User: The target is a bacterial ferredoxin, from a family of small electron-carrying proteins. Its site spans helical residues such as A26, L71, K74 and S75 and loop residues such as I6, C76 and P77. The binder is a nanobody, numbered sequentially along its chain.

Target: MDTEKIKIGKLMIDRNLCIGAASCIAVAPSTFELDPDNKAVLRRKAMPPTSDATARADLEDQGVDDEMLLLAAKSCPTQAIIVYDEEGKQIYP

Starting nanobody: QVQLVESGGGLVQPGGSLRLSCAASGFTDPIVLMNWYRQVPGQGLEWVTSIFLSGKAVYADSVKGRFTVSRDNPKSTVSLQMNSLKPEDTGVYYCMANTDDYGGPQHWGQGTQVTVSS

Structure prediction before any mutation:
Amino acid sequence: MDTEKIKIGKLMIDRNLCIGAASCIAVAPSTFELDPDNKAVLRRKAMPPTSDATARADLEDQGVDDEMLLLAAKSCPTQAIIVYDEEGKQIYP
Amino acid sequence: QVQLVESGGGLVQPGGSLRLSCAASGFTDPIVLMNWYRQVPGQGLEWVTSIFLSGKAVYADSVKGRFTVSRDNPKSTVSLQMNSLKPEDTGVYYCMANTDDYGGPQHWGQGTQVTVSS
């Protein structure tokens, strides 16, 4: 029986929860970086990085798949990375 | 009931080595990522390293070249070899497991104390 695959619609980062642990950057370095305040931000195609909700299609991904992006979020010790599906439903945390 | 238990902490002098273990039990879903964090007195929680089910490892810049993480999937254990220890490595080391259940919680151990002092 096939496992349902995750389809990410958008990500956002809660700057109040982020402590700069950087595990997400190590797991998915194409998509995450630290800003000057030591907070994780989302790298975007042809736009400055942001913590604001960002559509999956706008993320820098260099071939990273949705399961790896979810794992990057799950690795954050404070659960600061919020993941939504294609219908806008929060699926993590 | 799922459980993670860290062990192997202790007091060592600068330049010394320790080997930590994280033993997992009771998990029904595969652990796809095992993470090590440390709680540094007065500074909060810092990510140290993570290891994938495949054995691929990623490290914080502060520990690269000094620490090596490995996993023994049949024994459900992860080991952290810490060499060339420095006083700034002092802290409580926790392991945290991510399973492949999508919305599942993080699973944390209780921690093991590492103290590096002359």
């Amino acid at each position: 029986m096939d496992t349902e695959k995750i389809k990410i619609g958008k990500l956002m980062i809660d700057r109040n929860l982020c402590i700069g642990a950087a595990s997400c950057i190590a797991v998915a370095p194409s998509t995450f970086e630290l800003d000057p305040d030591n907070k994780a931000v989302l790298r975007r195609k042809a736009m400055p990085p942001t913590s604001d909700a960002t559509a999956r299609a706008d993320l820098e991904d260099q071939g990273v798949d949705d399961e790896m992006l979810l794992l990057a979020a799950k690795s954050c010790p404070t659960q600061a990375i919020i993941v939504y599906d294609e219908e806008g439903k929060q699926i993590y945390p | 009931q799922v459980q993670l238990v860290e062990s192997g902490g202790g007091l060592v002098q600068p330049g010394g080595s320790l080997r930590l273990s994280c033993a997992a039990s009771g998990f029904t879903d595969p652990i796809v990522l095992m993470n090590w964090y440390r709680q540094v007195p007065g500074q909060g929680l810092e990510w140290v390293t993570s290891i994938f089910l495949s054995g691929k490892a990623v490290y914080a810049d502060s520990v690269k070249g000094r620490f090596t993480v490995s996993r023994d999937n049949p024994k459900s254990t992860v080991s952290l070899q810490m060499n060339s220890l420095k006083p700034e490595d002092t802290g409580v080391y926790y392991c945290m497991a991510n399973t492949d259940d999508y919305g599942g919680p993080q699973h944390w151990g209780q921690g093991t104390q590492v103290t590096v002092s002359s």

How do they meet?

Reply: The structures and binding effects here are all computational predictions, not measurements. The nanobody's framework residues Y37, L45 and W108 surround the target's P77, while W47 rests on its A21, S23 and A26. Binder V32 and F52 cover the target's L71, and CDR3 hydrogen-bonds to its K74.

User: What does L33F+Y102H do to the nanobody? L33 in CDR1 grazes the target's V27, L71 and S75, and Y102 in CDR3 packs on its I6.

Reply: Predicted affinity is far lower, with no reliable pose. Phenylalanine may crowd the site, or histidine may be too polar for the target's I6. The starting design stays.

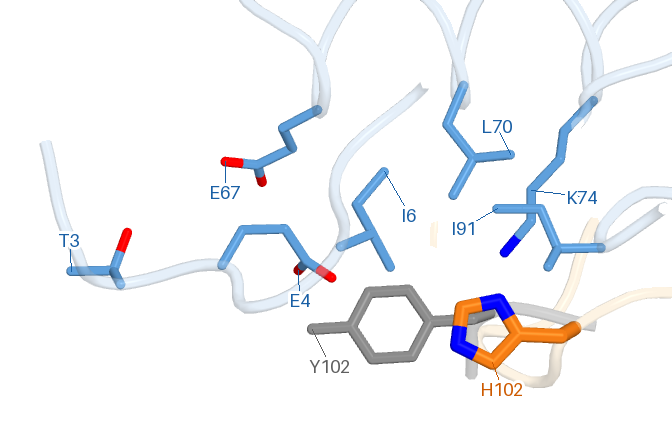
Y102H near the target's I6, L70 and K74, with the old side chain gray, the new one orange and target residues blue. In every panel, a dashed line is a polar contact in that particular model; the discussion ignores those that don't recur across predictions.

User: And N35S+V58F? N35 in CDR1 brushes the target's S75, and V58 in CDR2 packs on its A26.

Reply: Computed binding goes up, making this the best design so far. S35 has no steady contact, but F58 covers the target's V27 as well as A26, plausibly burying more nonpolar surface. Elsewhere, binder L33 gains packing on the target's K74 and G103 a backbone hydrogen bond with its I91, while M96 and Q106 lose contacts. Neither change is tested alone.

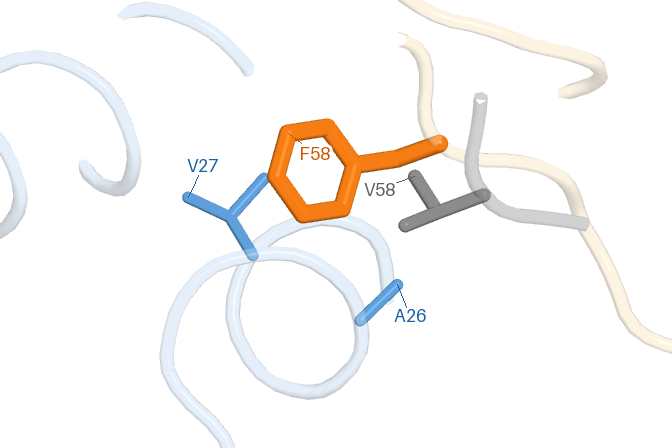
V58F with the target's A26 and V27.

User: What about N98Y+D100S+G103V in CDR3? N98 packs on the target's K74 and hydrogen-bonds to its backbone, D100 skims K74, and G103 bonds to its I91.

Reply: This design is predicted to bind much more weakly than the best so far, and its placement is uncertain. Tyrosine may be too large to reproduce N98's bond, though any of the changes could contribute.

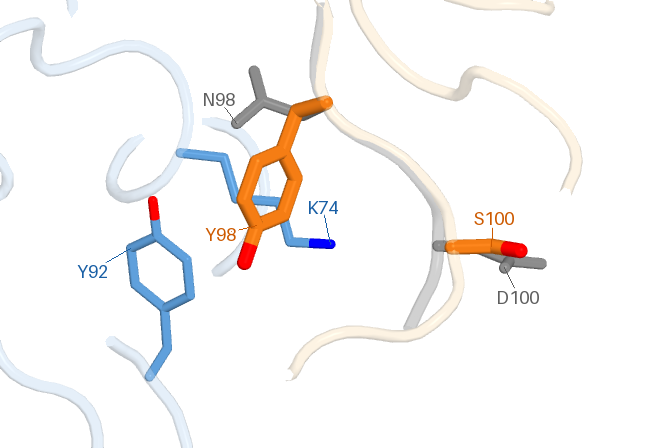
N98Y+D100S overlaid on the earlier pose, beside the target's K74 and Y92.

User: S50N+N98I? S50 in CDR2 lightly touches the target's S75, and N98 holds its K74.

Reply: The pair is predicted to be strongly deleterious, leaving no dependable pose. Isoleucine's side chain cannot hydrogen-bond, which may matter beside the target's K74.

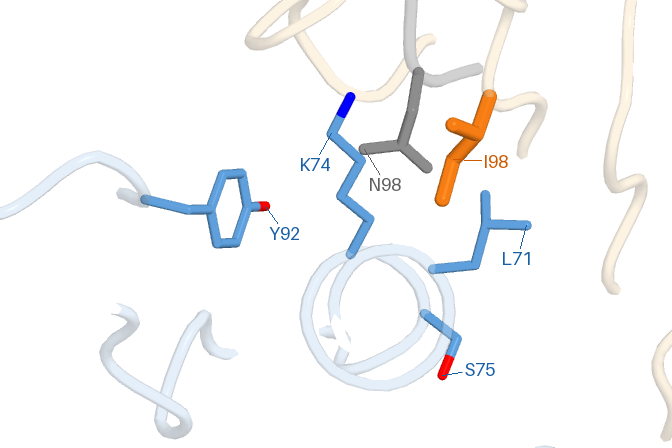
N98I with the target's L71, K74, S75 and Y92.

User: How does D100N+D101M+G103F fare? D100 grazes the target's K74, D101 bonds to it through its own backbone, and G103 bonds to its I91.

Reply: Computed binding drops sharply, and the model settles on no clear arrangement. Removing two negative charges near a lysine could be costly, as could fitting a large ring into the loop.

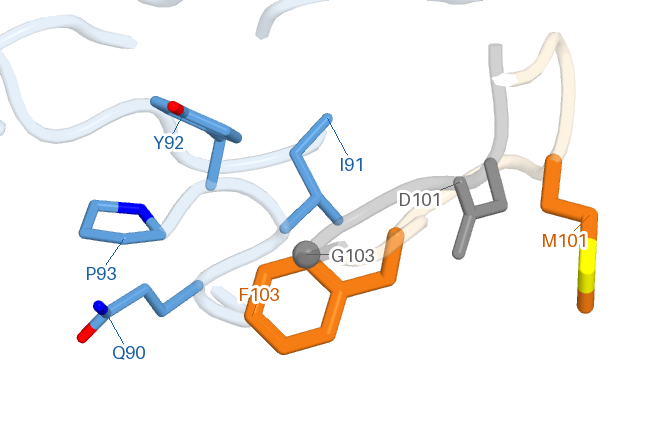
G103F+D101M near the target's I91, Y92 and P93.

User: What of Y102L+Q106N? Y102 now packs on the target's I6 and L70. Q106 in CDR3 hydrogen-bonds to the backbone of its C76 and packs on its Q79.

Reply: The combination is predicted to be neutral, and the best design so far stands. L102 keeps both nonpolar contacts, suggesting that a ring is unnecessary. N106 keeps glutamine's contacts and adds a bond to the target's P77 backbone. Binder G104 gains a bond to the target's Q79 as G103 loses its bond to I91.

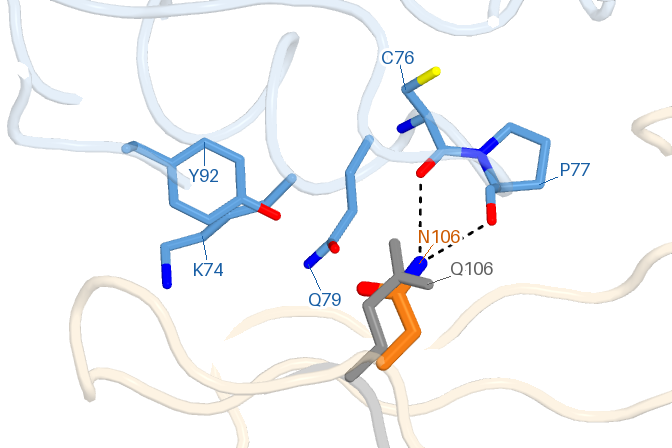
Q106N with the target's C76, P77 and Q79.

User: And Y102M+Q106S, replacing that same tyrosine on the target's I6 and L70 and glutamine on its C76 and Q79?

Reply: Predicted affinity is much lower, without a trustworthy pose. Serine may be too short to reach the target's backbone, and flexible methionine may pack less well than leucine.

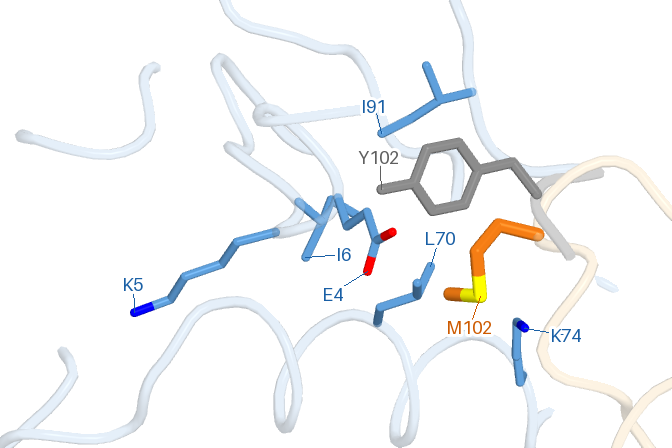
Y102M overlaid on the earlier pose, near the target's I6, L70 and K74.

User: What happens with N98G+D101E? Both old residues hydrogen-bond with the target's K74.

Reply: They are predicted to destabilize the complex greatly, and no firm pose emerges. Glutamate preserves aspartate's charge, whereas glycine removes N98's side chain, making it the likelier cause.

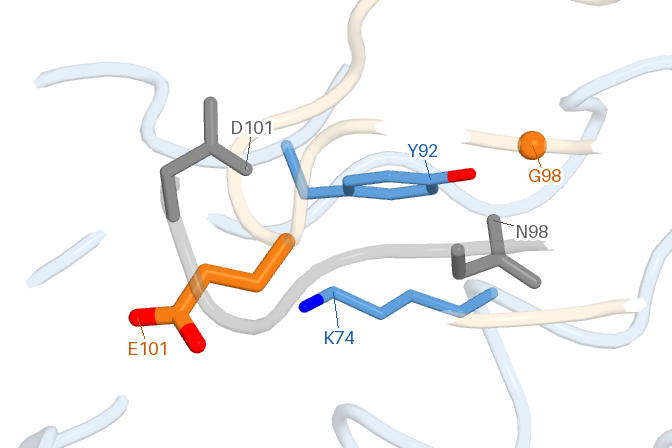
N98G+D101E with the target's K74 and Y92.

User: S50D+G103A? S50 brushes the target's S75, and G103 bonds backbone to backbone with its I91.

Reply: Computed binding falls steeply, with the nanobody's position unresolved. Aspartate may bury an unpartnered charge, or alanine may shift the loop. The contacts cannot distinguish these.

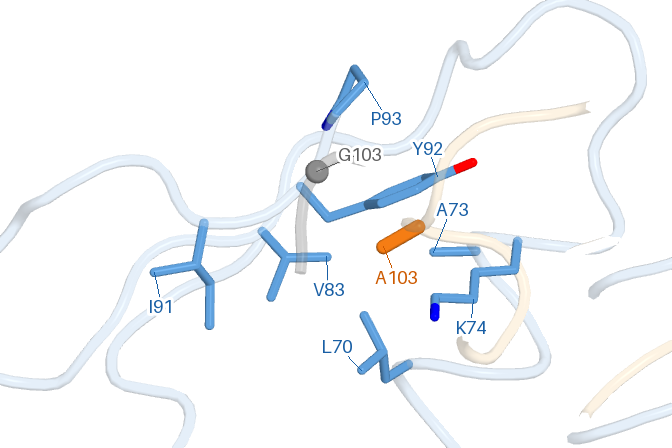
G103A overlaid on the earlier pose, near the target's I91, Y92 and P93.

User: What about L33I+G104L? L33 packs on the target's K74 and S75, and G104 in CDR3 skims its Q79 and Y92.

Reply: This design is predicted to bind far more weakly and has no convincing pose. Isoleucine branches closer to the backbone than leucine and may fit poorly, while position 104 may lack room for a large side chain.

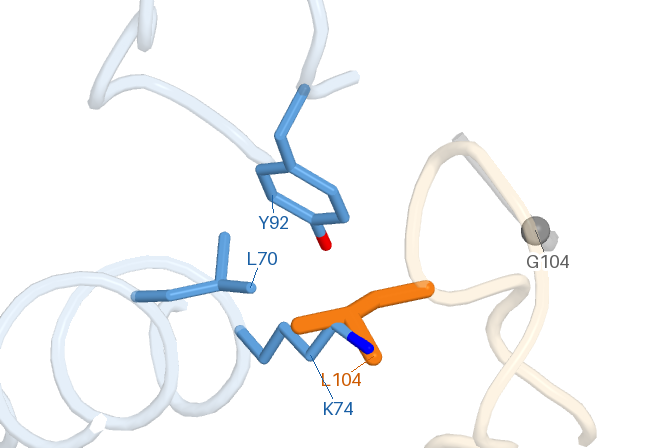
G104L overlaid on the earlier pose, near the target's L70, K74 and Y92.

User: And N98G+Q106N? N98 bonds to the target's K74, and Q106 meets its C76 and Q79.

Reply: Predicted affinity is far lower. G98 makes no lasting contact, N106 only grazes the target's K74, C76 and Y92, and binder G103 loses its bond to I91. Since Q106N is tolerated alongside Y102L, losing the side chain at 98 probably matters more.

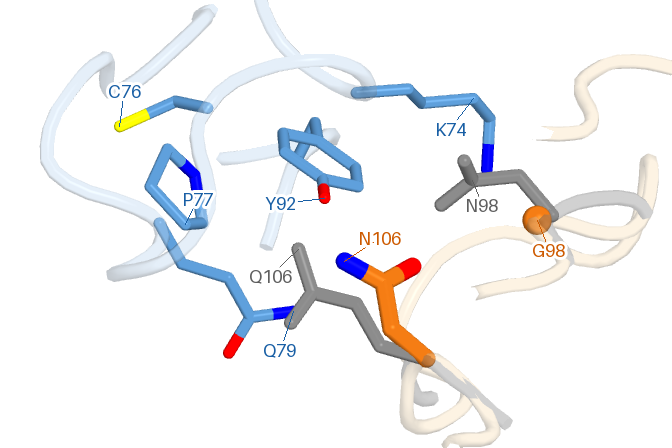
Q106N+N98G with the target's K74, C76, Q79 and Y92.

User: How does V32I+D101E+Y102L do? V32 in CDR1 packs on the target's L71, D101 bonds to its K74, and Y102 covers its I6 and L70.

Reply: It is predicted to bind more tightly and becomes the best design so far. I32 reaches the target's K74 as well as L71, E101 keeps the backbone bond, and L102 packs on I6. Each change preserves nonpolar character or negative charge, so a refined fit is plausible, but none can be credited alone.

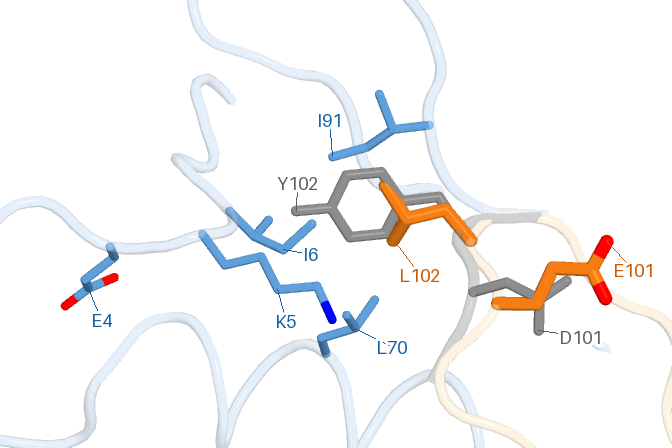
Y102L+D101E near the target's I6, L70 and I91.

User: On that design, what does L33I+N98G do? L33 rests on the target's K74 and S75, and N98 still bonds to its K74.

Reply: It is predicted to be highly deleterious, with no well-defined pose. Both changes appear in earlier designs with weak predicted binding, and both may loosen the fit around the target's K74.

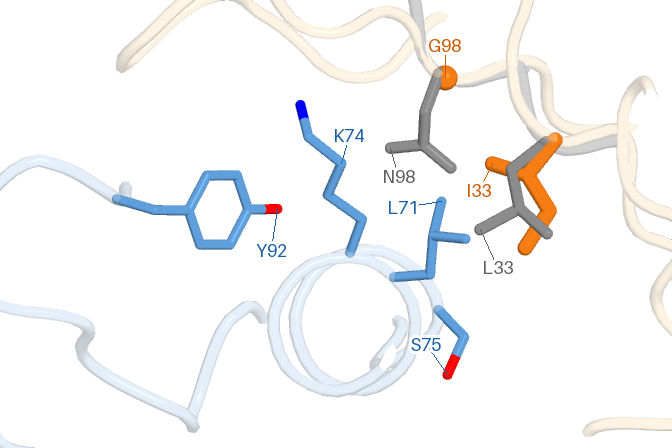
L33I+N98G overlaid on the earlier pose, near the target's L71, K74 and S75.

User: L102Y+Q106Y? L102 packs on the target's I6, while Q106 bonds to its C76 backbone and packs on its P77 and Q79.

Reply: Computed binding goes down a long way, and the pose is unreliable. Tyrosine at 102 is accommodated in earlier designs, so suspicion falls on a bulky ring replacing the amide at 106.

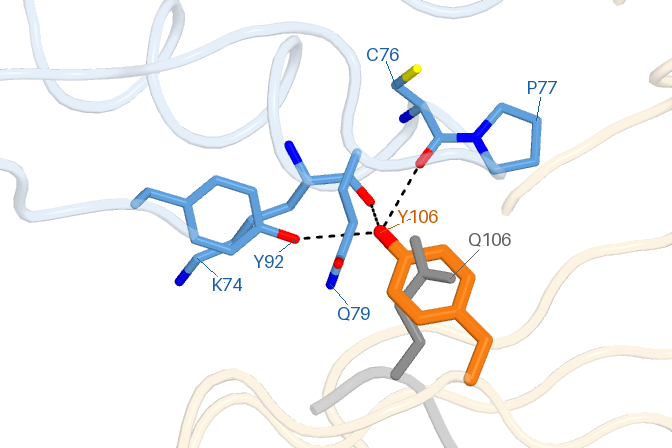
Q106Y with the target's C76, P77 and Q79.

User: What about F52L+G103P? F52 in CDR2 packs on the target's M68 and L71, and G103 now only brushes its I91, Y92 and P93.

Reply: The pair is predicted to stabilize the complex, giving a new best design so far. L52 keeps contact with the target's L71. P103 packs on its Y92 and P93 and makes a backbone bond to its K74. Proline may fix a useful loop shape in a way that alanine, valine and phenylalanine cannot, though F52L may contribute too.

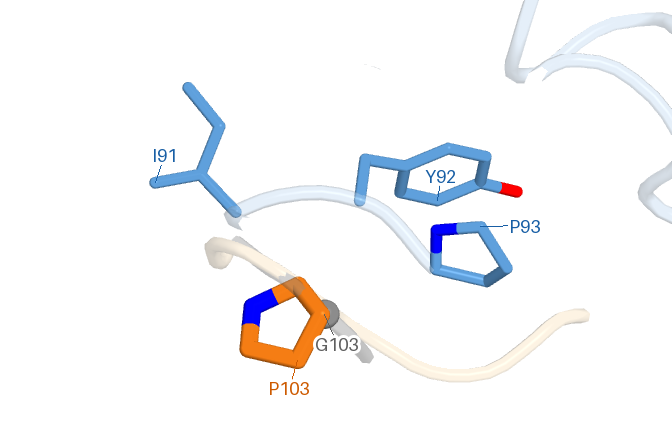
G103P with the target's I91, Y92 and P93.

User: And I32V+N98E? I32 packs on the target's L71 and K74, and N98 packs on K74 and bonds to its backbone.

Reply: Predicted affinity is higher, and this becomes the best design so far. E98 packs on the target's K74 and Y92, forming a salt bridge with the lysine and a hydrogen bond with the tyrosine. That pairing is the likely benefit, although V32, which packs on the target's L71, changes with it. Binder L33 shifts from the target's K74 to L71, Q106 regains a bond to the K74 backbone, and P103 loses its packing.

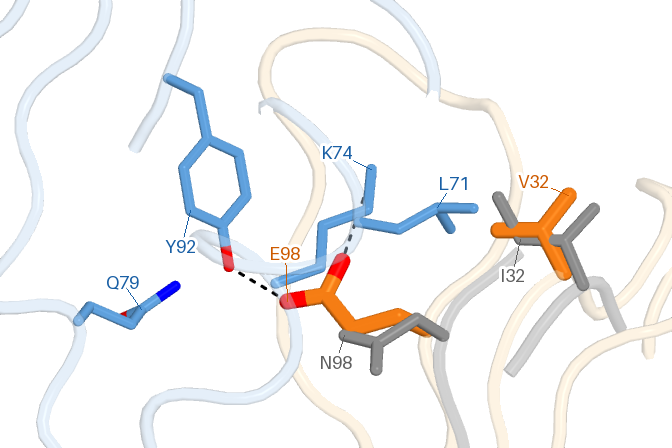
N98E+I32V with the target's L71, K74 and Y92.

User: What does L33D+L102D do? L33 packs on the target's L71 and S75, and L102 on its I6, L70 and Y92.

Reply: The design is predicted to bind much more weakly, and no credible pose is found. Both changes put charge against largely nonpolar surface, where shedding water is probably costly.

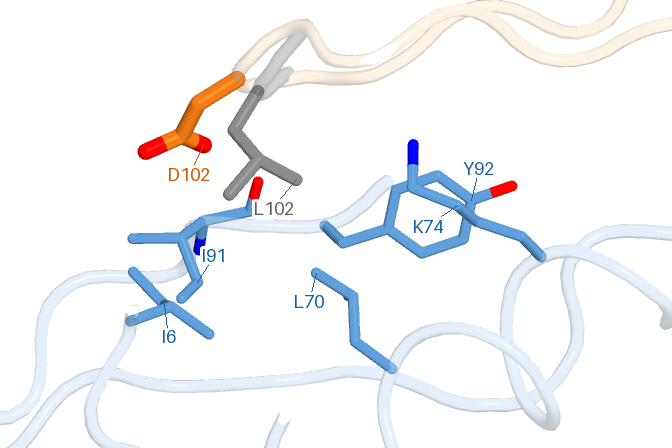
L102D overlaid on the earlier pose, near the target's I6, L70 and Y92.

User: And E98G+Q106N? E98 pairs with the target's K74 and Y92, and Q106 bonds to the backbone of its K74 and C76 and packs on its Q79.

Reply: Computed binding goes down sharply. G98 has no steady contact, while N106 bonds to the target's K74 backbone and Y92 but loses C76 and Q79. Binder L33 moves back to the target's K74, and P103 regains packing on its P93. The lost salt bridge is the likeliest cause.

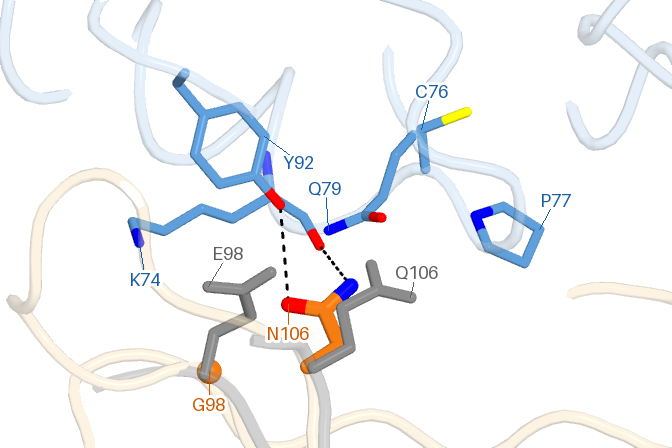
Q106N+E98G with the target's K74, C76, Q79 and Y92.

User: Which design is best overall?

Reply: It carries N35S+F52L+V58F+N98E+D101E+Y102L+G103P, with position 32 back at valine. It is predicted to bind far more tightly than the start, and its modelled interface is confident.

Final nanobody: QVQLVESGGGLVQPGGSLRLSCAASGFTDPIVLMSWYRQVPGQGLEWVTSILLSGKAFYADSVKGRFTVSRDNPKSTVSLQMNSLKPEDTGVYYCMAETDELPGPQHWGQGTQVTVSS

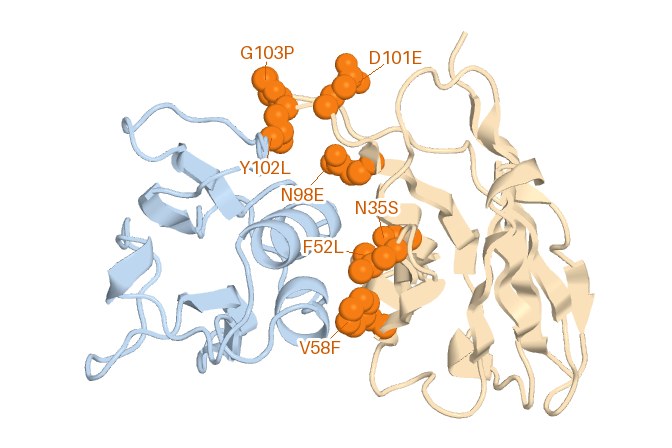
The whole final complex, with the target pale blue, the binder pale orange and side chains that differ from the start as orange spheres.

User: What does this target want from a binder?

Reply: The predictions favor a polar network around the target's K74: glutamate at binder position 98, backbone bonds from 99 and an acidic 101, and an amide at 106 that also reaches the target's C76 backbone. Proline at 103 may help shape that loop.

Around this, they favor nonpolar packing: valine or isoleucine at binder position 32 and leucines at 33 and 52 on the target's L71, phenylalanine at 58 on its A26 and V27, and leucine or tyrosine at 102 on its I6 and L70. Framework Y37, L45, W47 and W108 hold their contacts in the final design, though no change tests them.

Because changes come in groups, the cautions are inferences. The predictions disfavor glycine, isoleucine or tyrosine at binder position 98, replacing L33, charge at 102, asparagine or aspartate at 50, bulk at 104, and serine or tyrosine at 106.